A binder for this site on the META domain-containing protein from Lutimonas had to cover an exposed aromatic ring on a β-sheet while accommodating the polar and charged groups around it. Burying nonpolar surface generally favors association, but burying a polar group without a partner carries a cost. All structures here were computed, so every effect on binding should be read as a prediction.

Target sequence: MKYLLFVLTLALTTMNPDKEGSELMKEWKVIKIKGVEKLSSSPTIEFQKEDSKAGGFAGCNNYFSTYKLSGNTLSFGNTGSTRKMCPDMSVENAFLNLLPRIARYEIVKKELYLYDQTDEILITAISQ

Starting binder, a 64-residue minibinder: HHMSPEDLEDMKDWFRSEMKEIKENGGDPEEQAEQMQFMRSWMKDYGTPEELEELEEELEEILQ

Predicted complex (target, then binder):
């Protein structure tokens, strides 16, 4: 019993890459952005498996992009946005400027961490 | 899924600008096809079937 169950659970945990991607496929509310002390607005990120789409609210405008995903490696493609002007554009500018730097993700419980190539945390978000 | 008329036009303008850039940079057929599919995918979420078809025709004209 105990040894058999232990072996089975280890085998399941080593078969991963696609299962971690499935946890990513939901809507995330951004709670921290590198270089921004307070968020006057909360960007969102929704990952969709269909057509590898990623998009949401950037702080003022809606944005739309694509992603590439392999295991926990994650990168964003070209990003477009609507062109509305808001009194405070600082959150949106910071958020959108960091997207091209994202190289990896990790999910711990309900929190999503987005990292650059040096493992610096760029964005932290929570699932909705 | 709905977007204000102004926001939707901004999205369409972004697709027009990207396709013009692809054409000006040599018109790689694979890049053109990928950008067209990207446009279709997002327009399905925010546009009508008619708006998608019209934009598709506009992008085809840019590529000519």
């Amino acid at each position: 019993m105990k040894y058999l169950l232990f072996v089975l659970t280890l085998a399941l945990t080593t078969m991963n890459p696609d299962k971690e991607g499935s946890e990513l496929m939901k809507e995330w509310k951004v709670i921290k952005i590198k270089g921004v002390e307070k968020l006057s607005s909360s960007p969102t990120i929704e990952f969709q498996k269909e057509d590898s789409k990623a998009g949401g609210f950037a702080g003022c405008n809606n944005y739309f992009s694509t992603y590439k995903l392999s295991g926990n490696t994650l990168s964003f493609g070209n990003t477009g946005s609507t062109r509305k002007m808001c009194p405070d554009m600082s959150v949106e500018n910071a958020f959108l400027n960091l997207l091209p730097r994202i190289a990896r993700y990790e999910i711990v419980k309900k929190e999503l961490y987005l990292y650059d190539q040096t493992d610096e945390i760029l964005i932290t978000a929570i699932s909705q | 899924h709905h977007m204000s008329p102004e926001d939707l036009e901004d999205m369409k303008d972004w697709f027009r600008s990207e396709m013009k850039e692809i054409k000006e940079n040599g018109g790689d057929p694979e890049e053109q096809a990928e950008q067209m599919q990207f446009m279709r995918s997002w327009m399905k979420d925010y546009g009508t079937p008619e708006e998608l078809e019209e934009l598709e025709e506009e992008l085809e004209e840019i590529l000519q």

The binder faced the target with two helices. Each mutant was made from the running best, initially the starting design, and compared with it.

The first mutant, p.Phe15Tyr, added a hydroxyl to a helix 1 ring that lay against target Phe64. It was inferior by the score. Tyr15 kept that contact, and binder Phe38 and Trp42 even gained packing, so the contacts did not explain the result.

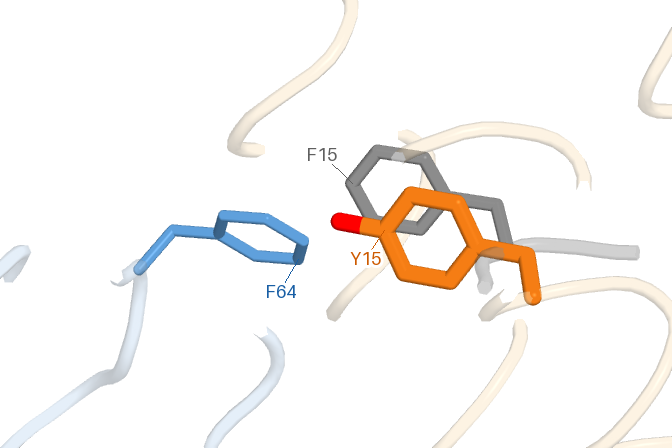
Binder p.Phe15Tyr beside target Phe64, with the old side chain gray, the new one orange and the target blue. The close-ups each come from a single predicted structure, whose polar contacts are dashed; the text goes by what most predictions agree on, which may be fewer bonds.

Next, p.Trp14Leu was paired with p.Ser41Val. In helix 1, Trp14 had covered target Phe64, Asn78, Thr79 and Gly80; in helix 2, Ser41 had hydrogen-bonded to target Asp51 and, through backbone, to Lys53. The predicted effect was strongly negative. No reliable binding arrangement emerged, perhaps because of the lost ring, crowding at position 41, or both.

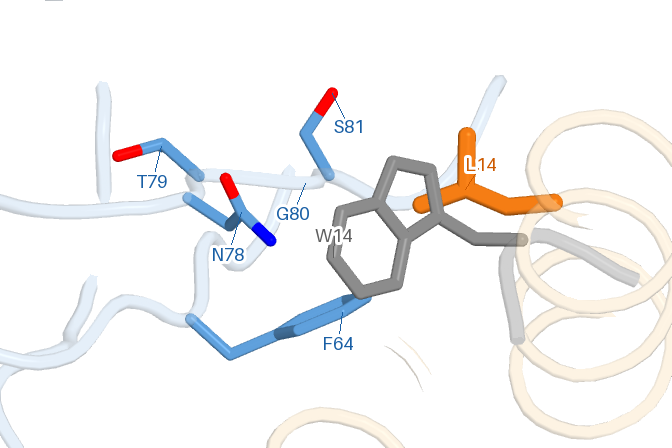
Binder p.Trp14Leu with target Phe64 and the Asn78–Ser81 loop.

The combination of p.Met11Phe and p.Phe38Tyr enlarged two neighbors of target Phe64, one on each helix; Phe38 had also touched target Ser65 and Thr66. This mutant was far inferior by the score. Phe11 still met Phe64, but Tyr38 retained only Thr66, and binder Trp42 lost its hydrogen bond to the target Ser65 backbone. The extra bulk may have disturbed the fit.

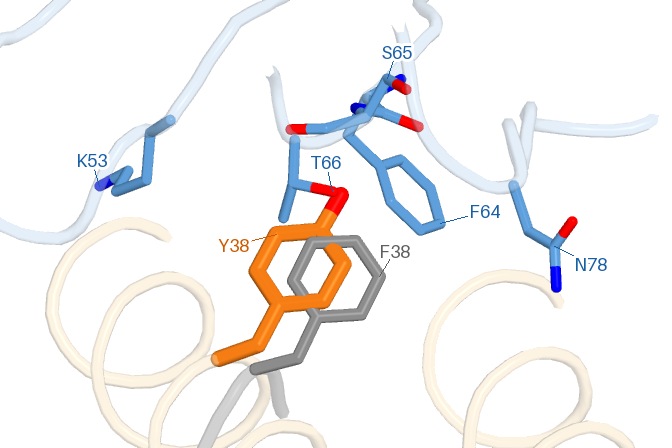
Binder p.Phe38Tyr with target Lys53, Phe64, Ser65, Thr66 and Asn78.

With p.Phe15Leu and p.Glu18Arg, helix 1 exchanged a ring touching target Phe64 and a carboxylate hydrogen-bonded to target Asn78. The predicted effect was negative. Leu15 made no lasting contact, Arg18 only grazed Asn78, and the Trp42 hydrogen bond disappeared. Either mutation could have been responsible.

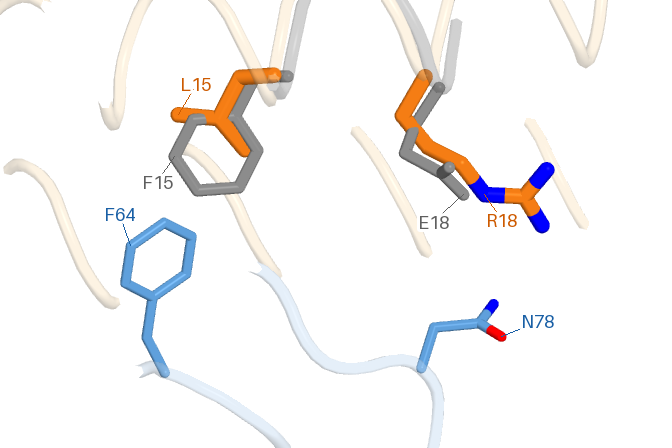
Binder p.Phe15Leu and p.Glu18Arg with target Phe64 and Asn78.

In helix 2, p.Ser41Tyr replaced the small residue against target Asp51 and Lys53, while p.Asp45Asn neutralized a salt-bridge partner of Lys53. By the score, the pair was much inferior. The binder could not be placed with confidence, plausibly because of added bulk, lost charge or both.

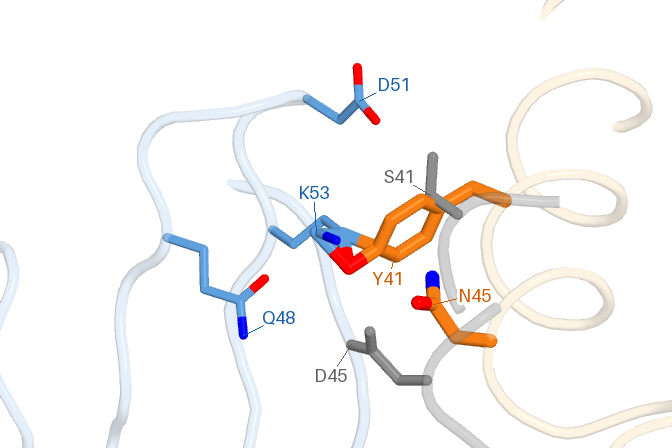
Binder p.Ser41Tyr and p.Asp45Asn with target Gln48, Asp51 and Lys53.

The single mutation p.Glu18Ile put a hydrocarbon side chain where glutamate had hydrogen-bonded to target Asn78. Its predicted effect was negative. Ile18 found no steady partner, and the Trp42 hydrogen bond was again lost. Considered alongside arginine, this suggested that the amide of Asn78 was best met by an acceptor.

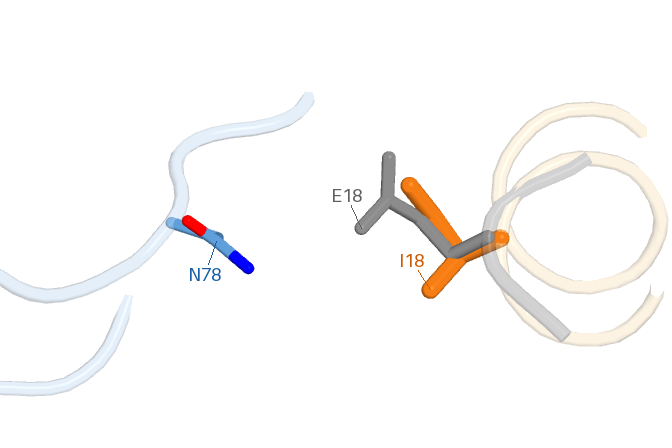
Binder p.Glu18Ile near target Asn78.

Asp10, in helix 1, rested against target Thr82 and Arg83, forming both a salt bridge with the arginine and a hydrogen bond to its backbone. Its replacement, p.Asp10Asn, was inferior by the score. Asn10 scarcely reached either residue, and binder Asp13 lost its own salt bridge to Arg83. Since the shape changed little, the charge probably held this loop contact together.

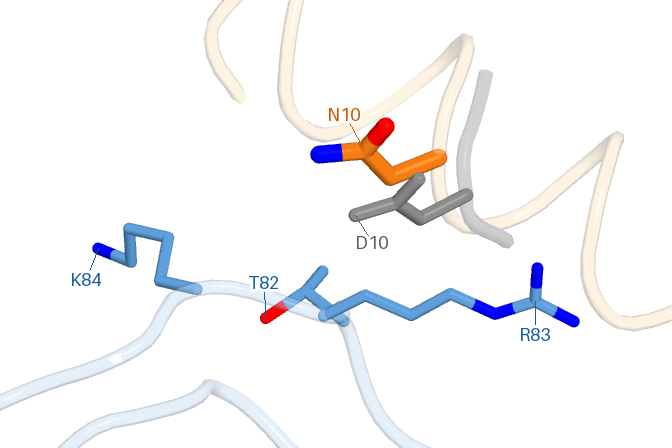
Binder p.Asp10Asn with target Thr82, Arg83 and Lys84.

In p.Met11Leu, a branched side chain replaced the flexible one lying on target Phe64. The predicted effect was negative. Leu11 still touched the ring, but binder Phe15 no longer did, and Trp42 lost its hydrogen bond. Methionine may have fitted among its neighbors more easily.

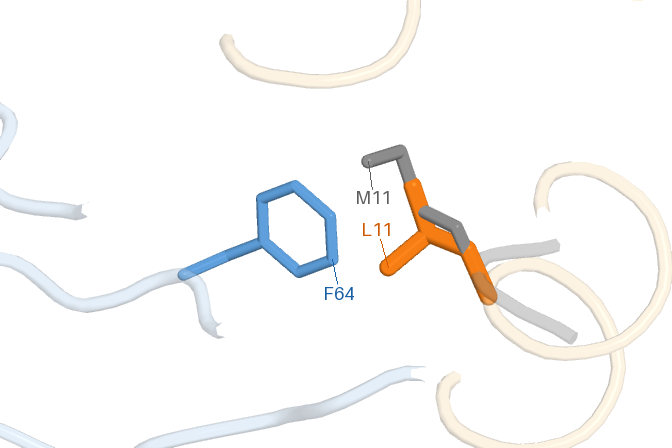
Binder p.Met11Leu beside target Phe64.

Then p.Asp10Gln accompanied p.Trp14Leu, altering the acid at target Arg83 and the ring spanning target Phe64 and the adjacent loop. The score placed this mutant as far inferior. It had no dependable docked position; losing both charge and aromatic surface probably left helix 1 poorly anchored.

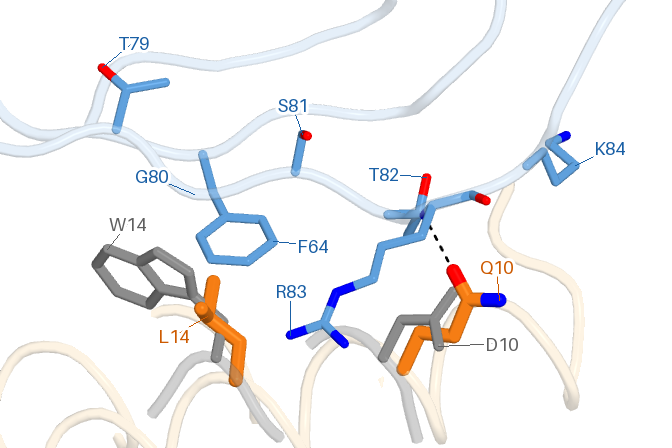
Binder p.Asp10Gln and p.Trp14Leu with target Phe64 and the Thr79–Lys84 loop.

Another pairing, p.Trp14Tyr with p.Asp45Glu, shrank that same ring and lengthened the acid bridging to target Lys53. The predicted effect was positive, and both mutations entered the running best. Tyr14 kept target Phe64, Thr79 and Gly80 but left Asn78. Glu45 preserved the salt bridge and added a hydrogen bond to target Gln48, although binder Ser41 lost its backbone bond to Lys53. The longer reach may have helped, but neither mutation was tested alone.

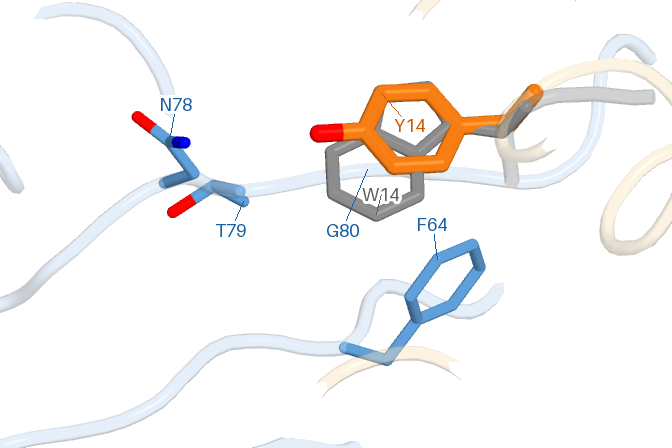
Binder p.Trp14Tyr with target Phe64, Asn78, Thr79 and Gly80.

On this background, p.Met11Ile and p.Phe38Asn changed two contacts with target Phe64; Phe38 by then also lay against target Ser65, Thr66 and Asn78. The mutant was inferior by the score. Ile11 stayed on Phe64, but Asn38 merely brushed Thr66, and binder Asp10 lost its salt bridge. A small amide probably could not cover the sheet as the ring had.

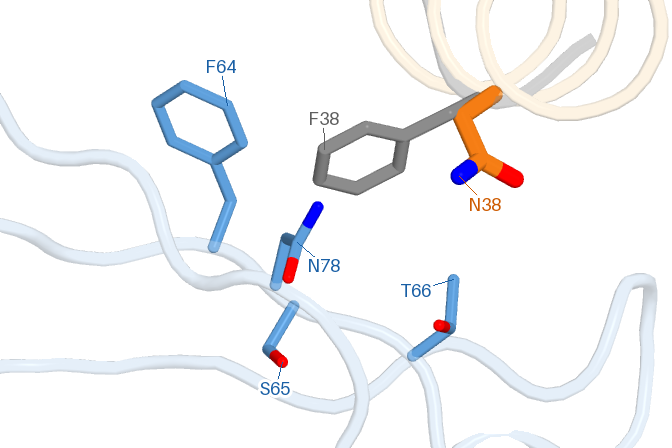
Binder p.Phe38Asn with target Phe64, Ser65, Thr66 and Asn78.

The mutation p.Tyr14Phe removed only the hydroxyl from the ring on target Phe64, Thr79 and Gly80. It was superior by the score and was carried forward. Phe14 kept the same contacts, while binder Glu18 regained its hydrogen bond to target Asn78. The hydroxyl had apparently been unnecessary and may have hindered that pairing.

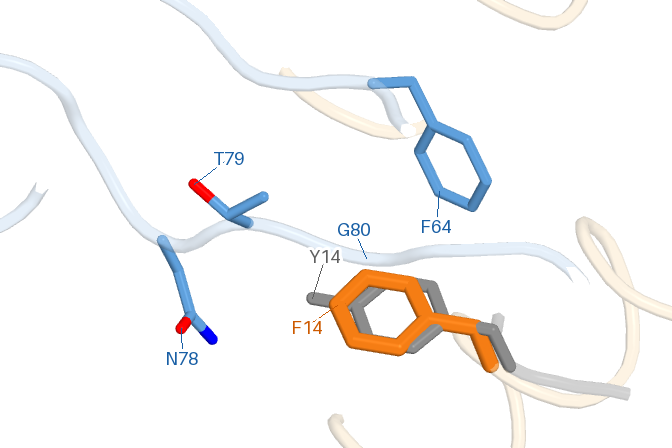
Binder p.Tyr14Phe with target Phe64, Asn78, Thr79 and Gly80.

Next, p.Phe38Asn was joined by p.Ser41Thr, changing the ring across target Phe64, Ser65, Thr66 and Asn78 and the serine against target Asp51 and Lys53. The predicted effect was sharply negative. Asn38 again hardly touched Thr66. Thr41 kept both neighbors, but binder Trp42 left target Gly55, and binder Lys44 lost a salt bridge to Asp51. The added methyl may have compounded the loss of the ring.

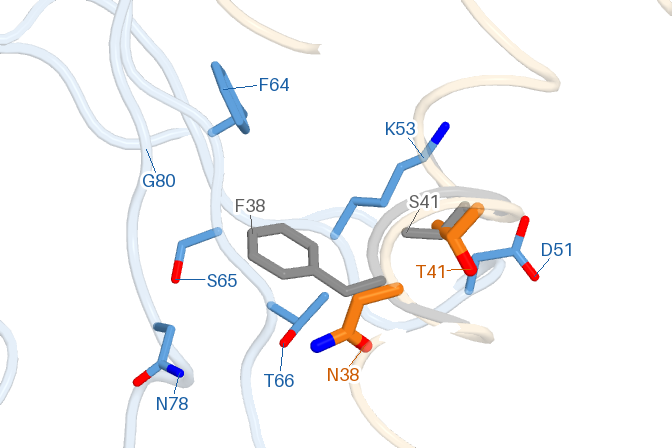
Binder p.Phe38Asn and p.Ser41Thr with target Asp51, Lys53, Phe64, Ser65, Thr66, Asn78 and Gly80.

With p.Phe14Ile and p.Glu34Pro, the mutations fell on the ring over target Phe64, Thr79 and Gly80 and on a helix 2 acid paired with target Lys68. This mutant was greatly inferior by the score. No convincing complex was modeled. Isoleucine lacks a flat face, and proline both removes the charge and can distort a helix, so either might have contributed.

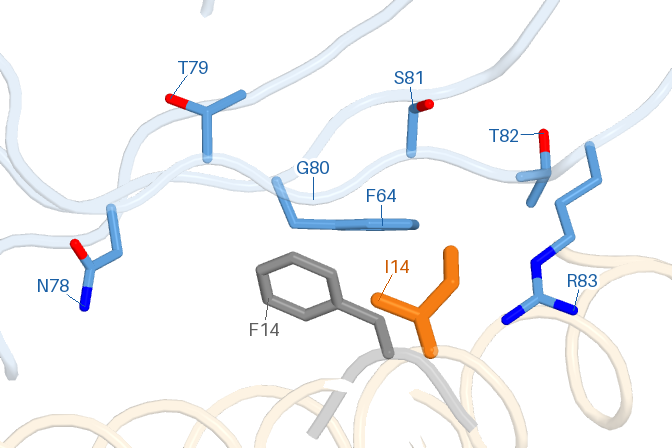
Binder p.Phe14Ile with target Phe64 and the Asn78–Arg83 loop.

The pair p.Asp7Glu and p.Ser41Gly lengthened a helix 1 acid resting on target Thr82 and removed the side chain facing target Asp51 and Lys53. Its predicted effect was positive, making it the running best. Glu7 still touched Thr82, Gly41 restored the backbone hydrogen bond to Lys53, and binder Lys44 gained a salt bridge with target Glu50. Glycine may have let the helix approach more closely, though its contribution was not isolated.

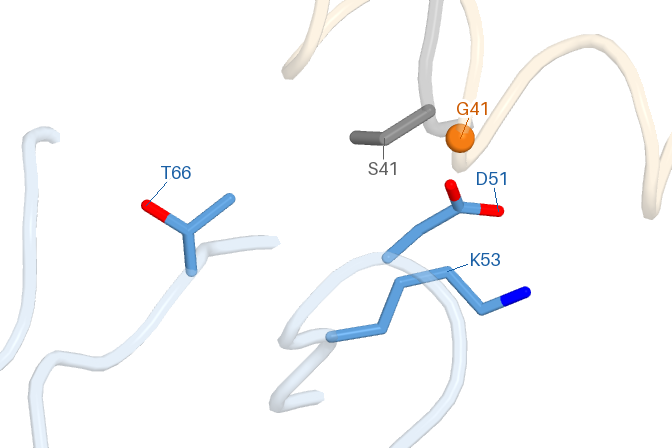
Binder p.Ser41Gly with target Asp51, Lys53 and Thr66.

In p.Phe14Lys with p.Gly41Ala, a charged chain replaced the ring on target Phe64, Thr79 and Gly80, and a methyl was added at the backbone contact with target Lys53. The predicted effect was strongly negative. The binder's placement became uncertain, possibly through burial of charge, renewed crowding or both.

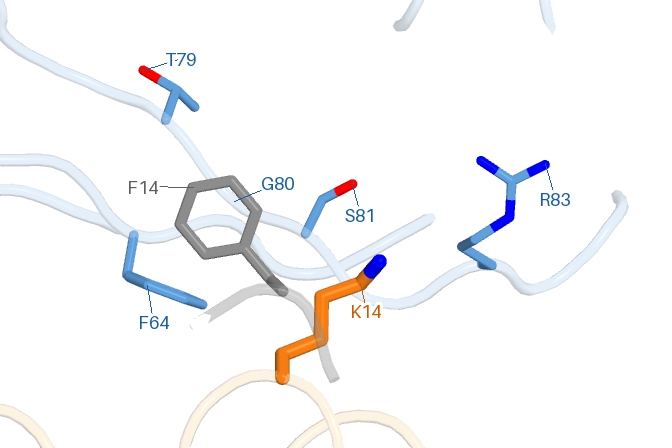
Binder p.Phe14Lys with target Phe64, Thr79, Gly80, Ser81 and Arg83.

The best design overall carried p.Asp7Glu, p.Trp14Phe, p.Ser41Gly and p.Asp45Glu. It was far superior to the start by the score, and its interface was predicted with confidence.

Final binder: HHMSPEELEDMKDFFRSEMKEIKENGGDPEEQAEQMQFMRGWMKEYGTPEELEELEEELEEILQ

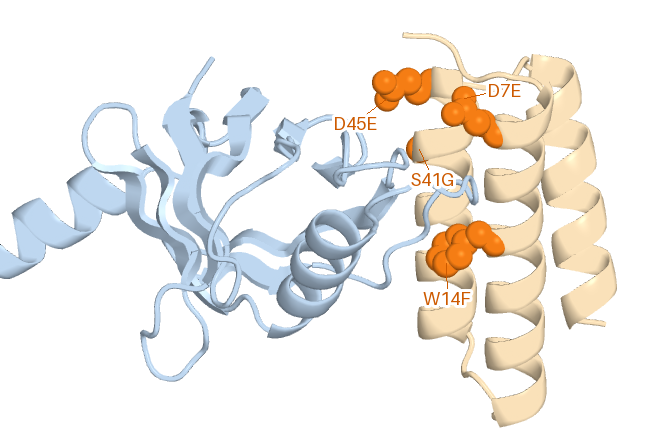
The final complex, with the target pale blue, the binder pale orange and side chains differing from the start as orange spheres.

The predictions favored surrounding target Phe64 with nonpolar binder side chains: flexible methionine at 11, phenylalanine at 14, 15 and 38, and Trp42, which was never varied. Position 14 accommodated three different aromatic residues, whereas every mutant with a nonaromatic residue there fared much worse, always alongside a second mutation. Position 41 appeared to need glycine or serine, since larger residues occurred only in poorly performing pairs.

Around this core, the predictions favored complementary polar groups: binder Asp10 and Asp13 at target Arg83, Glu18 at target Asn78, and Glu45 at target Lys53 and Gln48. Binder Glu7 against target Thr82, Glu34 with target Lys68, and Lys44 with target Glu50 and Asp51 completed the modeled rim. The changes to avoid, on these predictions, were neutralizing the acids, adding hydroxyls to the core rings or replacing those rings, branching position 11, and crowding position 41.